Design review of a nanobody against an Oenococcus oeni DALR domain

The surface that the starting nanobody covers is a largely helical patch of the DALR anticodon-binding domain-containing protein from Oenococcus oeni, where small and nonpolar side chains lie among charged ones. Every structure and change in binding described here is computed, not measured.

Target sequence: TGVTFVDEEACPIVSRLSAYPEMIKRAWQLREPSIVAKYLLSLARDFNSYYAHTKILVNNEKMQSRLSLVQGVCSVLKSGLNLLGVSAPNQM

Starting nanobody: QVQLQESGGGLVQPGGSLRLSCAASGDIRSIFRMGWYRQSPGKQRELVATINILDFAFHVYSVKGRFTISRENAKNAWYLQMNSLKPEDTGVYYCHAEGMDGEESWGQGTQVTVSS

The two are predicted to dock like this:
């Protein structure tokens, strides 16, 4: 309930996040780790578009919902990179 | 690898309804997200609605409450029910599929014309 304008701009991200477990399952079944990589790139692209159009840190009643979405995106990116054997905190 | 075919377009008066259908064939088990886009005269192609394999649906604001995307897994099909049509809805409607591997597939388009 209650998040009206975040619904439109956030919805592509929520749609992709919701399918993360199924994407992992299918990547495993198909033995194609590139599916995970392509999913993560698409999620990052969706997030970049969202970030460019949304004032996440504006102090209003919707800021916590937006921060939670950002946290979900970061968690999925970290989880997916770990599955691919890429450590996000390591120096390259 | 995924072939898409639209149907259901046509000419309709303002306030009328149309139901667009998209039939998918080929490697349909790789499809992750399905959708509808439209291109109005003189404008760029724009998103209308999407639905993913978990039935999470999204509609852009301009059509919310009037259009409904749905899918029928048994028929490898998805639909756009368009109610309360306005002249601004006139355009070519394309079905779209995004696969798990990032590959996109597009239909050839079906014309929707809303005019008196």
């Amino acid at each position: 309930t209650g998040v009206t304008f975040v619904d439109e701009e956030a919805c592509p991200i929520v749609s992709r996040l919701s399918a993360y477990p199924e994407m992992i399952k299918r990547a495993w079944q198909l033995r194609e780790p590139s599916i995970v990589a392509k999913y993560l790139l698409s999620l990052a692209r969706d997030f970049n578009s969202y970030y460019a159009h949304t004032k996440i840190l504006v102090n209003n009643e919707k800021m916590q919902s937006r921060l939670s979405l950002v946290q979900g995106v970061c968690s999925v990116l970290k989880s997916g990179l770990n599955l691919l054997g890429v450590s996000a905190p390591n120096q390259m | 690898q995924v072939q898409l075919q639209e149907s259901g377009g046509g000419l309709v008066q303002p306030g009328g309804s149309l139901r667009l259908s998209c039939a998918a064939s080929g490697d349909i088990r790789s499809i992750f997200r399905m959708g509808w886009y439209r291109q109005s005269p003189g404008k760029q192609r724009e998103l209308v609605a999407t639905i993913n394999i978990l039935d999470f649906a999204f509609h852009v604001y301009s059509v919310k409450g009037r259009f409904t995307i749905s899918r029928e897994n048994a028929k490898n099909a998805w639909y756009l029910q368009m109610n309360s049509l306005k002249p601004e809805d006139t355009g070519v409607y394309y079905c779209h599929a995004e696969g798990m591997d990032g590959e996109e597939s597009w239909g050839q388009g079906t014309q929707v014309t809303v005019s008196s």

Numbering is sequential along each chain, with no antibody scheme, and residues are the binder's unless marked as the target's. Each round alters the incumbent, the best design so far, in its binding loops: CDR1, CDR2 or CDR3.

Round 1 tries R29K+S30N+E98K+G102Q. In CDR1, R29 has a backbone hydrogen bond to target R26; in CDR3, E98 forms a salt bridge with target R16. S30 and G102 make no lasting contact. Following these substitutions, the binder is predicted to bind less tightly. It has no reliable pose, perhaps partly because K98 would face another positive charge.

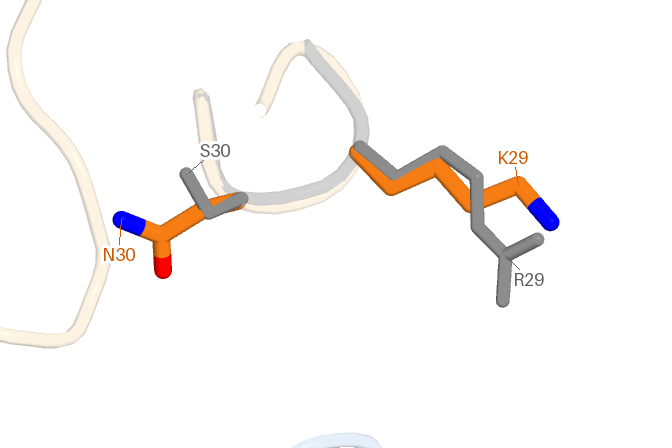
R29K and S30N are overlaid on the earlier pose, old side chains gray and new ones orange, with no target residue (otherwise blue) near enough to draw. Throughout, dashed lines are the polar contacts of just the one model drawn; only those that persist from model to model count as bonds in the text.

Round 2 tries R29I+F56G+E98P+M100L. Besides the R29 and E98 contacts, this involves F56 in CDR2, resting on target V14 and S15, and M100 in CDR3, against target M23 and R26. The variant's affinity is estimated to be lower than the incumbent's. Its placement is uncertain. Losing an aromatic ring and a salt bridge may both matter.

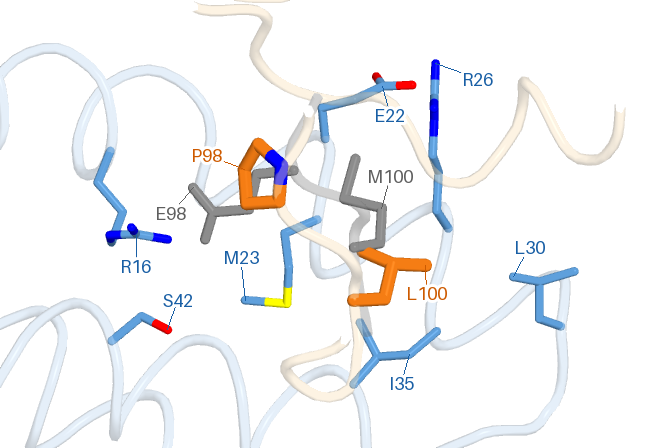
M100L and E98P are overlaid on the earlier pose near target R16, M23 and R26.

Round 3 tries N52M in CDR2, where asparagine hydrogen-bonds to target S18 and the backbone of target S15. N52M makes predicted binding weaker. No dependable pose emerges; presumably methionine gives up those bonds without fitting well enough to compensate.

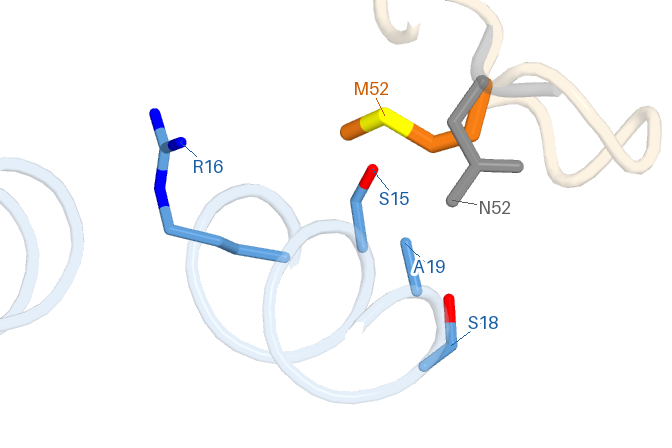
N52M is overlaid on the earlier pose beside target S15, S18 and A19.

Round 4 tries L54F, at a CDR2 leucine that only grazes target S18 and A19. With L54F in place, modelled binding is weaker than for the incumbent. The ring may be awkward to accommodate, but there are no trustworthy contacts to confirm this.

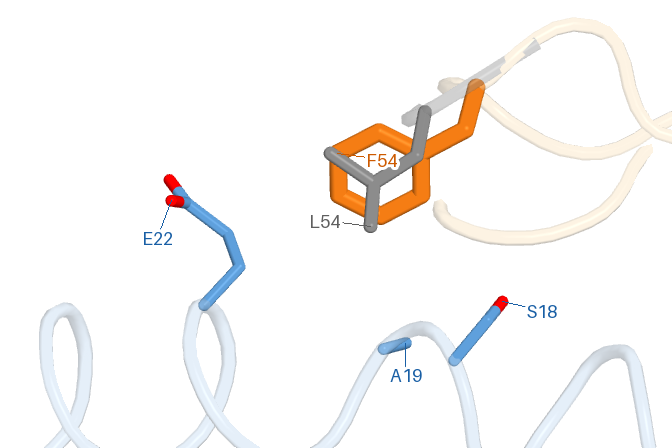
L54F is shown with target S18, A19 and E22.

Round 5 tries R29Y+I31T+N52S+I53L. R29 bonds to target R26, which I31 just brushes; N52 bonds to target S15 and S18; and I53, in CDR2, lies against target E22 and R26. Swapping in this set is expected to leave a weaker binder. The pose is unresolved, and no single substitution can be blamed.

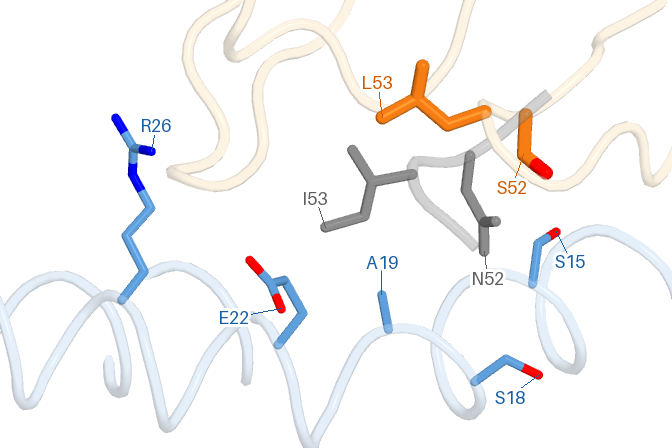
N52S and I53L are shown with target S15, S18, E22 and R26.

Round 6 tries D101V in CDR3, where aspartate sits against target K38. Following D101V, the binder is predicted to hold the target less tightly. It cannot be placed reliably. A short nonpolar side chain may be a poor match for the charged groups nearby.

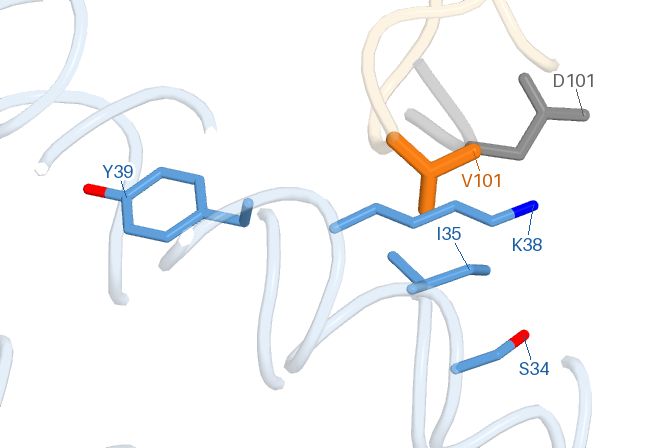
D101V is overlaid on the earlier pose near target I35, K38 and Y39.

Round 7 tries I53T, changing the side chain that leans on target E22 and R26. Estimated affinity is lower than the incumbent's. No clear pose results, but the smaller, more polar threonine plausibly covers less of the hydrocarbon stems of those target residues.

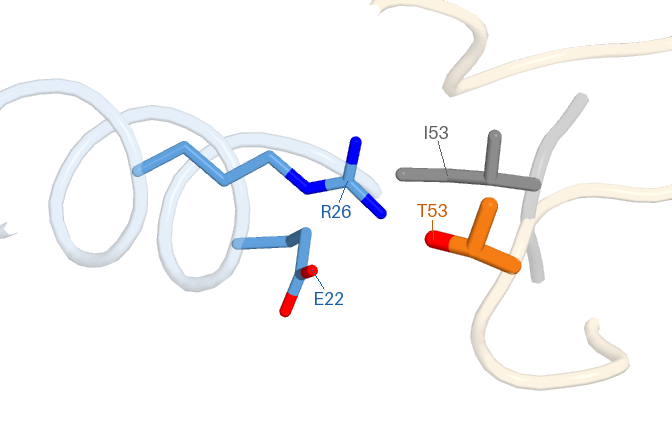
I53T is shown with target E22 and R26.

Round 8 tries R33M+I53L+F58Y+D101Y. R33, in CDR1, hydrogen-bonds to the backbone of target P12 while close to the like charge of target R16. F58, in CDR2, touches target E8 and C11, and I53 and D101 sit as just described. The combination makes computed binding weaker. Its geometry is unsettled; any relief from removing the repulsion at R33 is apparently outweighed.

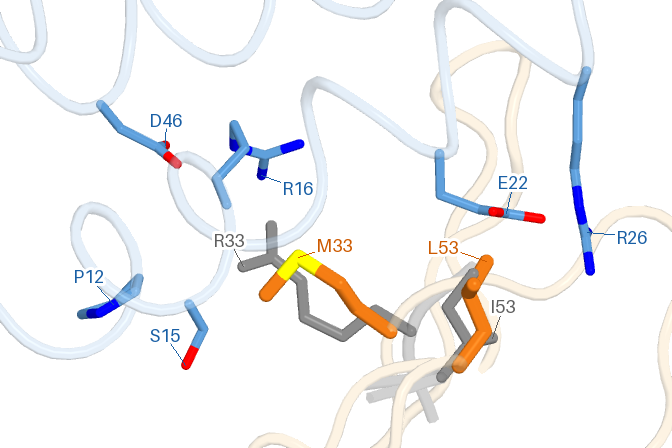
R33M and I53L are shown with target P12, R16, E22 and R26.

Round 9 tries D101R, reversing the charge of the residue beside target K38. With D101R in place, predicted binding is far stronger, and this variant becomes the incumbent. R101 forms a salt bridge with target E32, and F32 in the binder's CDR1 gains contact with target M23. Arginine's length and positive charge probably let it use an acidic partner that aspartate could not, so a residue's existing neighbor is an incomplete guide to the charge it should carry.

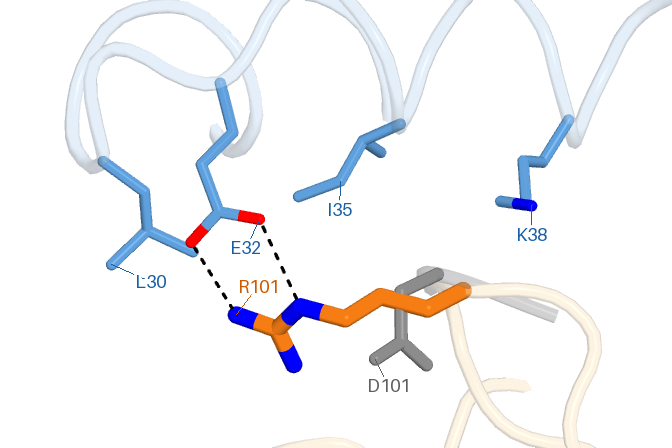
D101R is shown with target L30, E32, I35 and K38.

Round 10 tries I53W+L54V+F58D+R101W. In the new incumbent, I53 and L54 both meet target E22, F58 covers target C11 and P12, and R101 pairs with target E32. Swapping these in is expected to leave a much weaker binder. No credible pose is found. Removing the salt bridge and putting a charge against a nonpolar patch are both plausible causes.

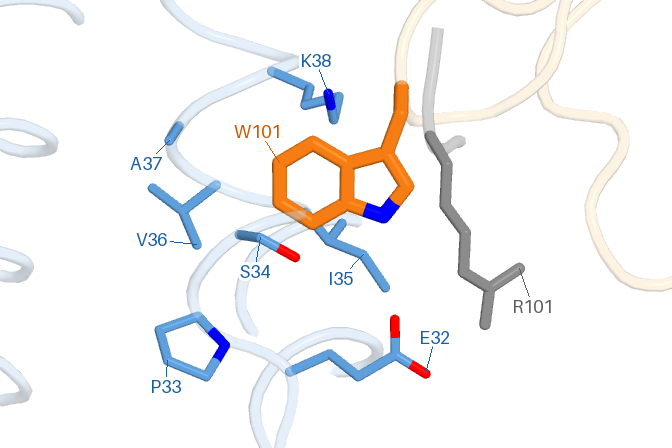
R101W is overlaid on the earlier pose near target E32, I35 and K38.

Round 11 tries R33K+L54Y+F56L+R101P. R33 hydrogen-bonds to target P12 and S15, L54 touches target E22, F56 covers target V14 and S15, and R101 bridges to target E32. Following these changes, the binder is predicted to bind far less tightly. Its position is undetermined. Proline cannot keep the salt bridge and may distort CDR3, though its effect is not isolated.

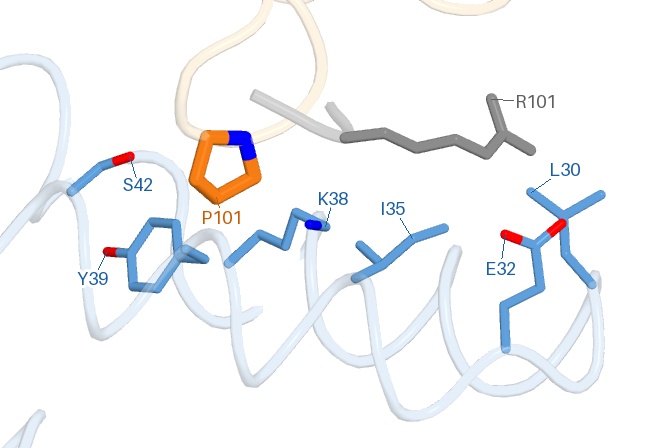
R101P is overlaid on the earlier pose near target E32, I35 and K38.

Round 12 tries F56H, replacing the ring on target V14 and S15. The variant's affinity is estimated to be far below the incumbent's. H56 hydrogen-bonds to target S18, and F32 trades target R16 for target Y39. M100 loses target M23, and framework Y61 loses its backbone hydrogen bond to target E8. In this background, the new polar contact seems not to repay the wider rearrangement.

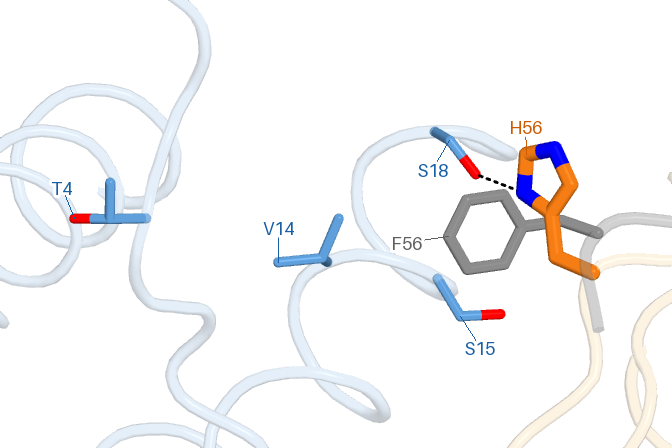
F56H is shown with target T4, V14, S15 and S18.

Round 13 tries M100F, where methionine lies across target M23, R26 and I35. M100F makes modelled binding weaker. The ring keeps target M23 and R26 but meets target E22 in place of I35, while F32 loses target M23 and L54 loses target E22. With these neighbors, the rigid ring may displace packing as much as it adds any.

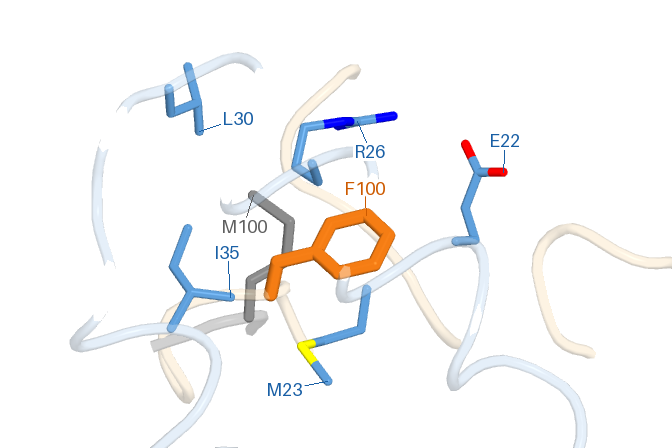
M100F is shown with target E22, M23, R26 and I35.

Round 14 tries R29S+L54K+F56H+M100F. R29 has its backbone bond to target R26, L54 rests on target E22, F56 on target V14 and S15, and M100 on target M23, R26 and I35. With this set in place, computed binding is stronger, and all four substitutions join D101R in the incumbent.

S29 keeps the backbone bond, K54 stays on target E22, H56 nestles against and hydrogen-bonds to target S18, and F100 lies on target R26 and I35. F32 exchanges target M23 for target Y39, and framework L47 takes over target C11 from F58. Target E8 loses its bond with Y61 and now has the like-charged binder E46 nearby. F56H and M100F each lower predicted affinity alone, so their effects appear to depend on context or to be outweighed here. The contacts do not reveal which substitution is responsible.

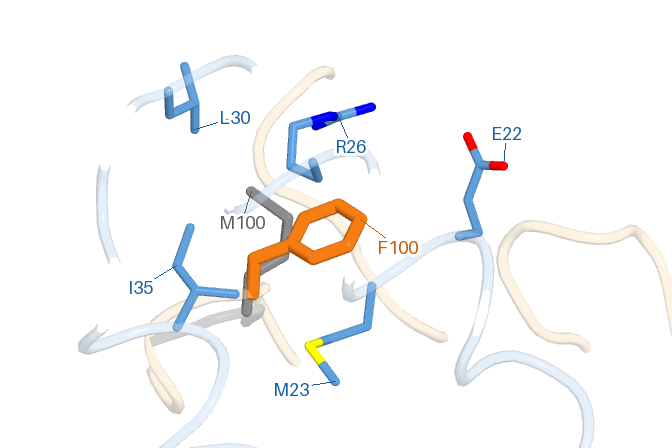
M100F is shown among target E22, M23, R26, L30 and I35.

Round 15 tries R101W alone, at the arginine paired with target E32. Swapping in tryptophan is expected to leave a far weaker binder. No reliable pose remains, which suggests that bulk cannot stand in for the charge pair.

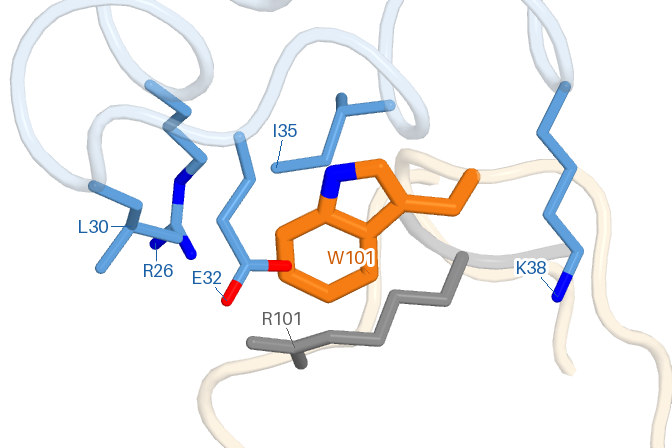
R101W is shown with target R26, E32, I35 and K38.

Round 16 tries S29Q+F32Y+N52Y+F58V. S29 bonds to target R26, and F32 touches target R16, A19 and Y39. N52 bonds to target S15 and S18 and touches target A19, while F58 now covers target V14 and S15. Following these substitutions, the binder is predicted to bind much less tightly.

Q29 hardly reaches target R26. Y32 hydrogen-bonds to target R16 and meets target A19 and M23, Y52 rests on target S18 and A19, and V58 adds target T4 and V6. A57 gains backbone bonds with target G2 and T4, but H56 loses target S18, F100 loses target I35, and K54 nears the like charge of target K25. The losses may outweigh the gains, though the contacts give no clear explanation for so large a drop.

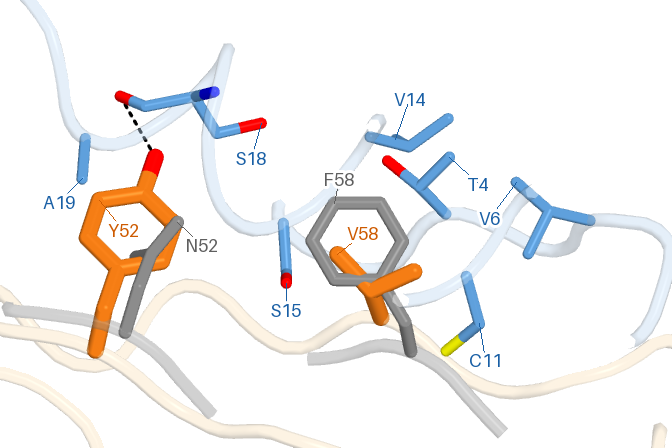
F58V and N52Y are shown with target T4, V6, V14, S15, S18 and A19.

Round 17 tries E98P, at the glutamate paired with target R16. E98P makes predicted binding far weaker. The complex is left without a dependable pose. Proline both removes the charge and restricts the backbone at the base of CDR3, and either could be costly.

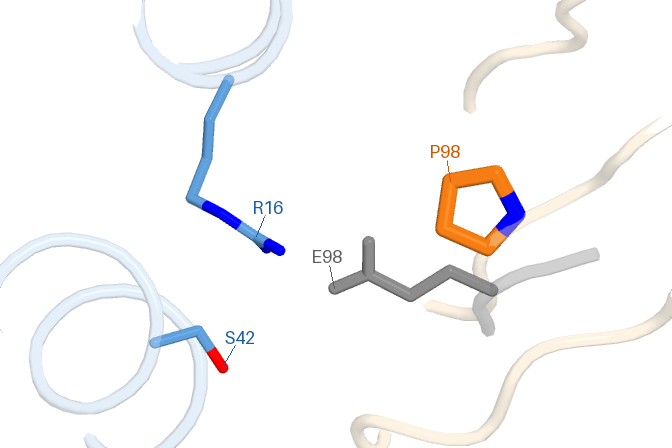
E98P is shown with target R16 and S42.

Round 18 tries N52L, at the asparagine that bonds to target S15 and S18 and touches target A19. With N52L in place, modelled binding is stronger, and the substitution is carried forward. L52 sits on target S18 and A19 without the hydrogen bonds. F32 moves from target R16 and Y39 to target M23, H56 gives up its bond to target S18 and reaches target G2, and K54 approaches target K25. A compact, branched nonpolar group probably fits well over these small residues. Methionine lowers predicted affinity in round 3, so shape or the surrounding sequence likely matters as well as hydrophobicity.

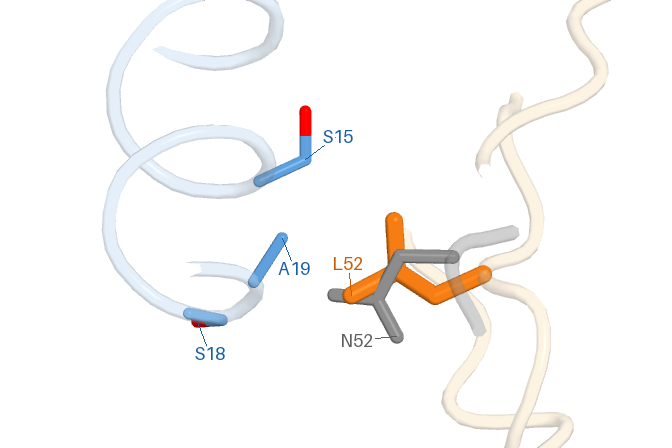
N52L is shown with target S15, S18 and A19.

Round 19 tries R101F, replacing the salt-bridge partner of target E32. Swapping in phenylalanine is expected to leave a much weaker binder. The ring settles on target R26 and I35, while F32 loses target M23 and K54 moves away from target E22 and K25. Nonpolar contact again seems a poor exchange for the salt bridge.

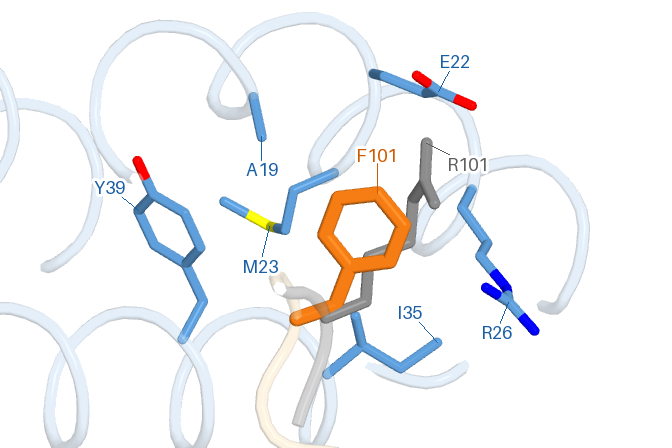
R101F is shown with the old binder overlaid on the new pose, near target M23, R26 and I35.

The best design overall is the incumbent from round 18, which carries R29S+N52L+L54K+F56H+M100F+D101R. It is predicted to bind far more strongly than the starting nanobody, and its interface is modelled with confidence.

Final nanobody: QVQLQESGGGLVQPGGSLRLSCAASGDISSIFRMGWYRQSPGKQRELVATILIKDHAFHVYSVKGRFTISRENAKNAWYLQMNSLKPEDTGVYYCHAEGFRGEESWGQGTQVTVSS

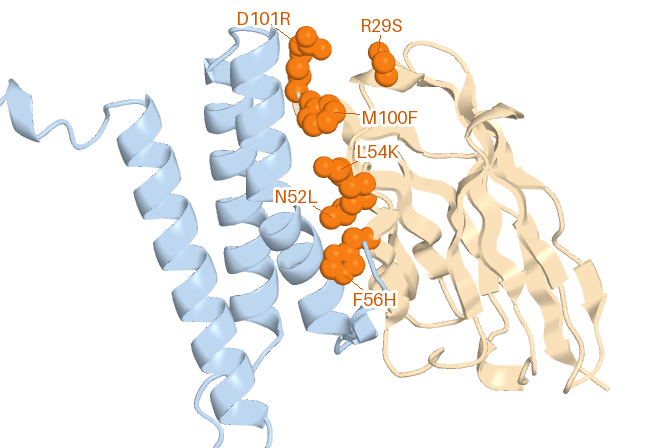
The whole final complex is shown with the target pale blue, the binder pale orange and the side chains that differ from the start as orange spheres.

The predictions most clearly favor opposite charges in CDR3: arginine at 101 for target E32 and glutamate at 98 for target R16. They also favor nonpolar cover along the target helix, with L52 on target S18 and A19, F32 on target A19 and M23, I53 on target E22, and F100 on target M23 and R26. S29 keeps a backbone bond to target R26, and R33 bonds to target P12 and S15. S29, K54, H56 and F100 are supported only as a set.

In the final model, A57, H59 and Y61 also pair backbone to backbone with the target stretch from G2 to V6, with F58 packed alongside and H56 bonded to target T4. No round isolates the value of this pairing, or the cost of the like charges that remain between R33 and target R16, E46 and target E8, and K54 and target K25.

The predictions argue against nonpolar or aromatic residues at 101, proline at 98, threonine at 53 and, at least in the starting background, methionine at 52 or phenylalanine at 54. What they favor is keeping both salt bridges and fitting nonpolar side chains closely to the helix, with each substitution judged in the company of its neighbors.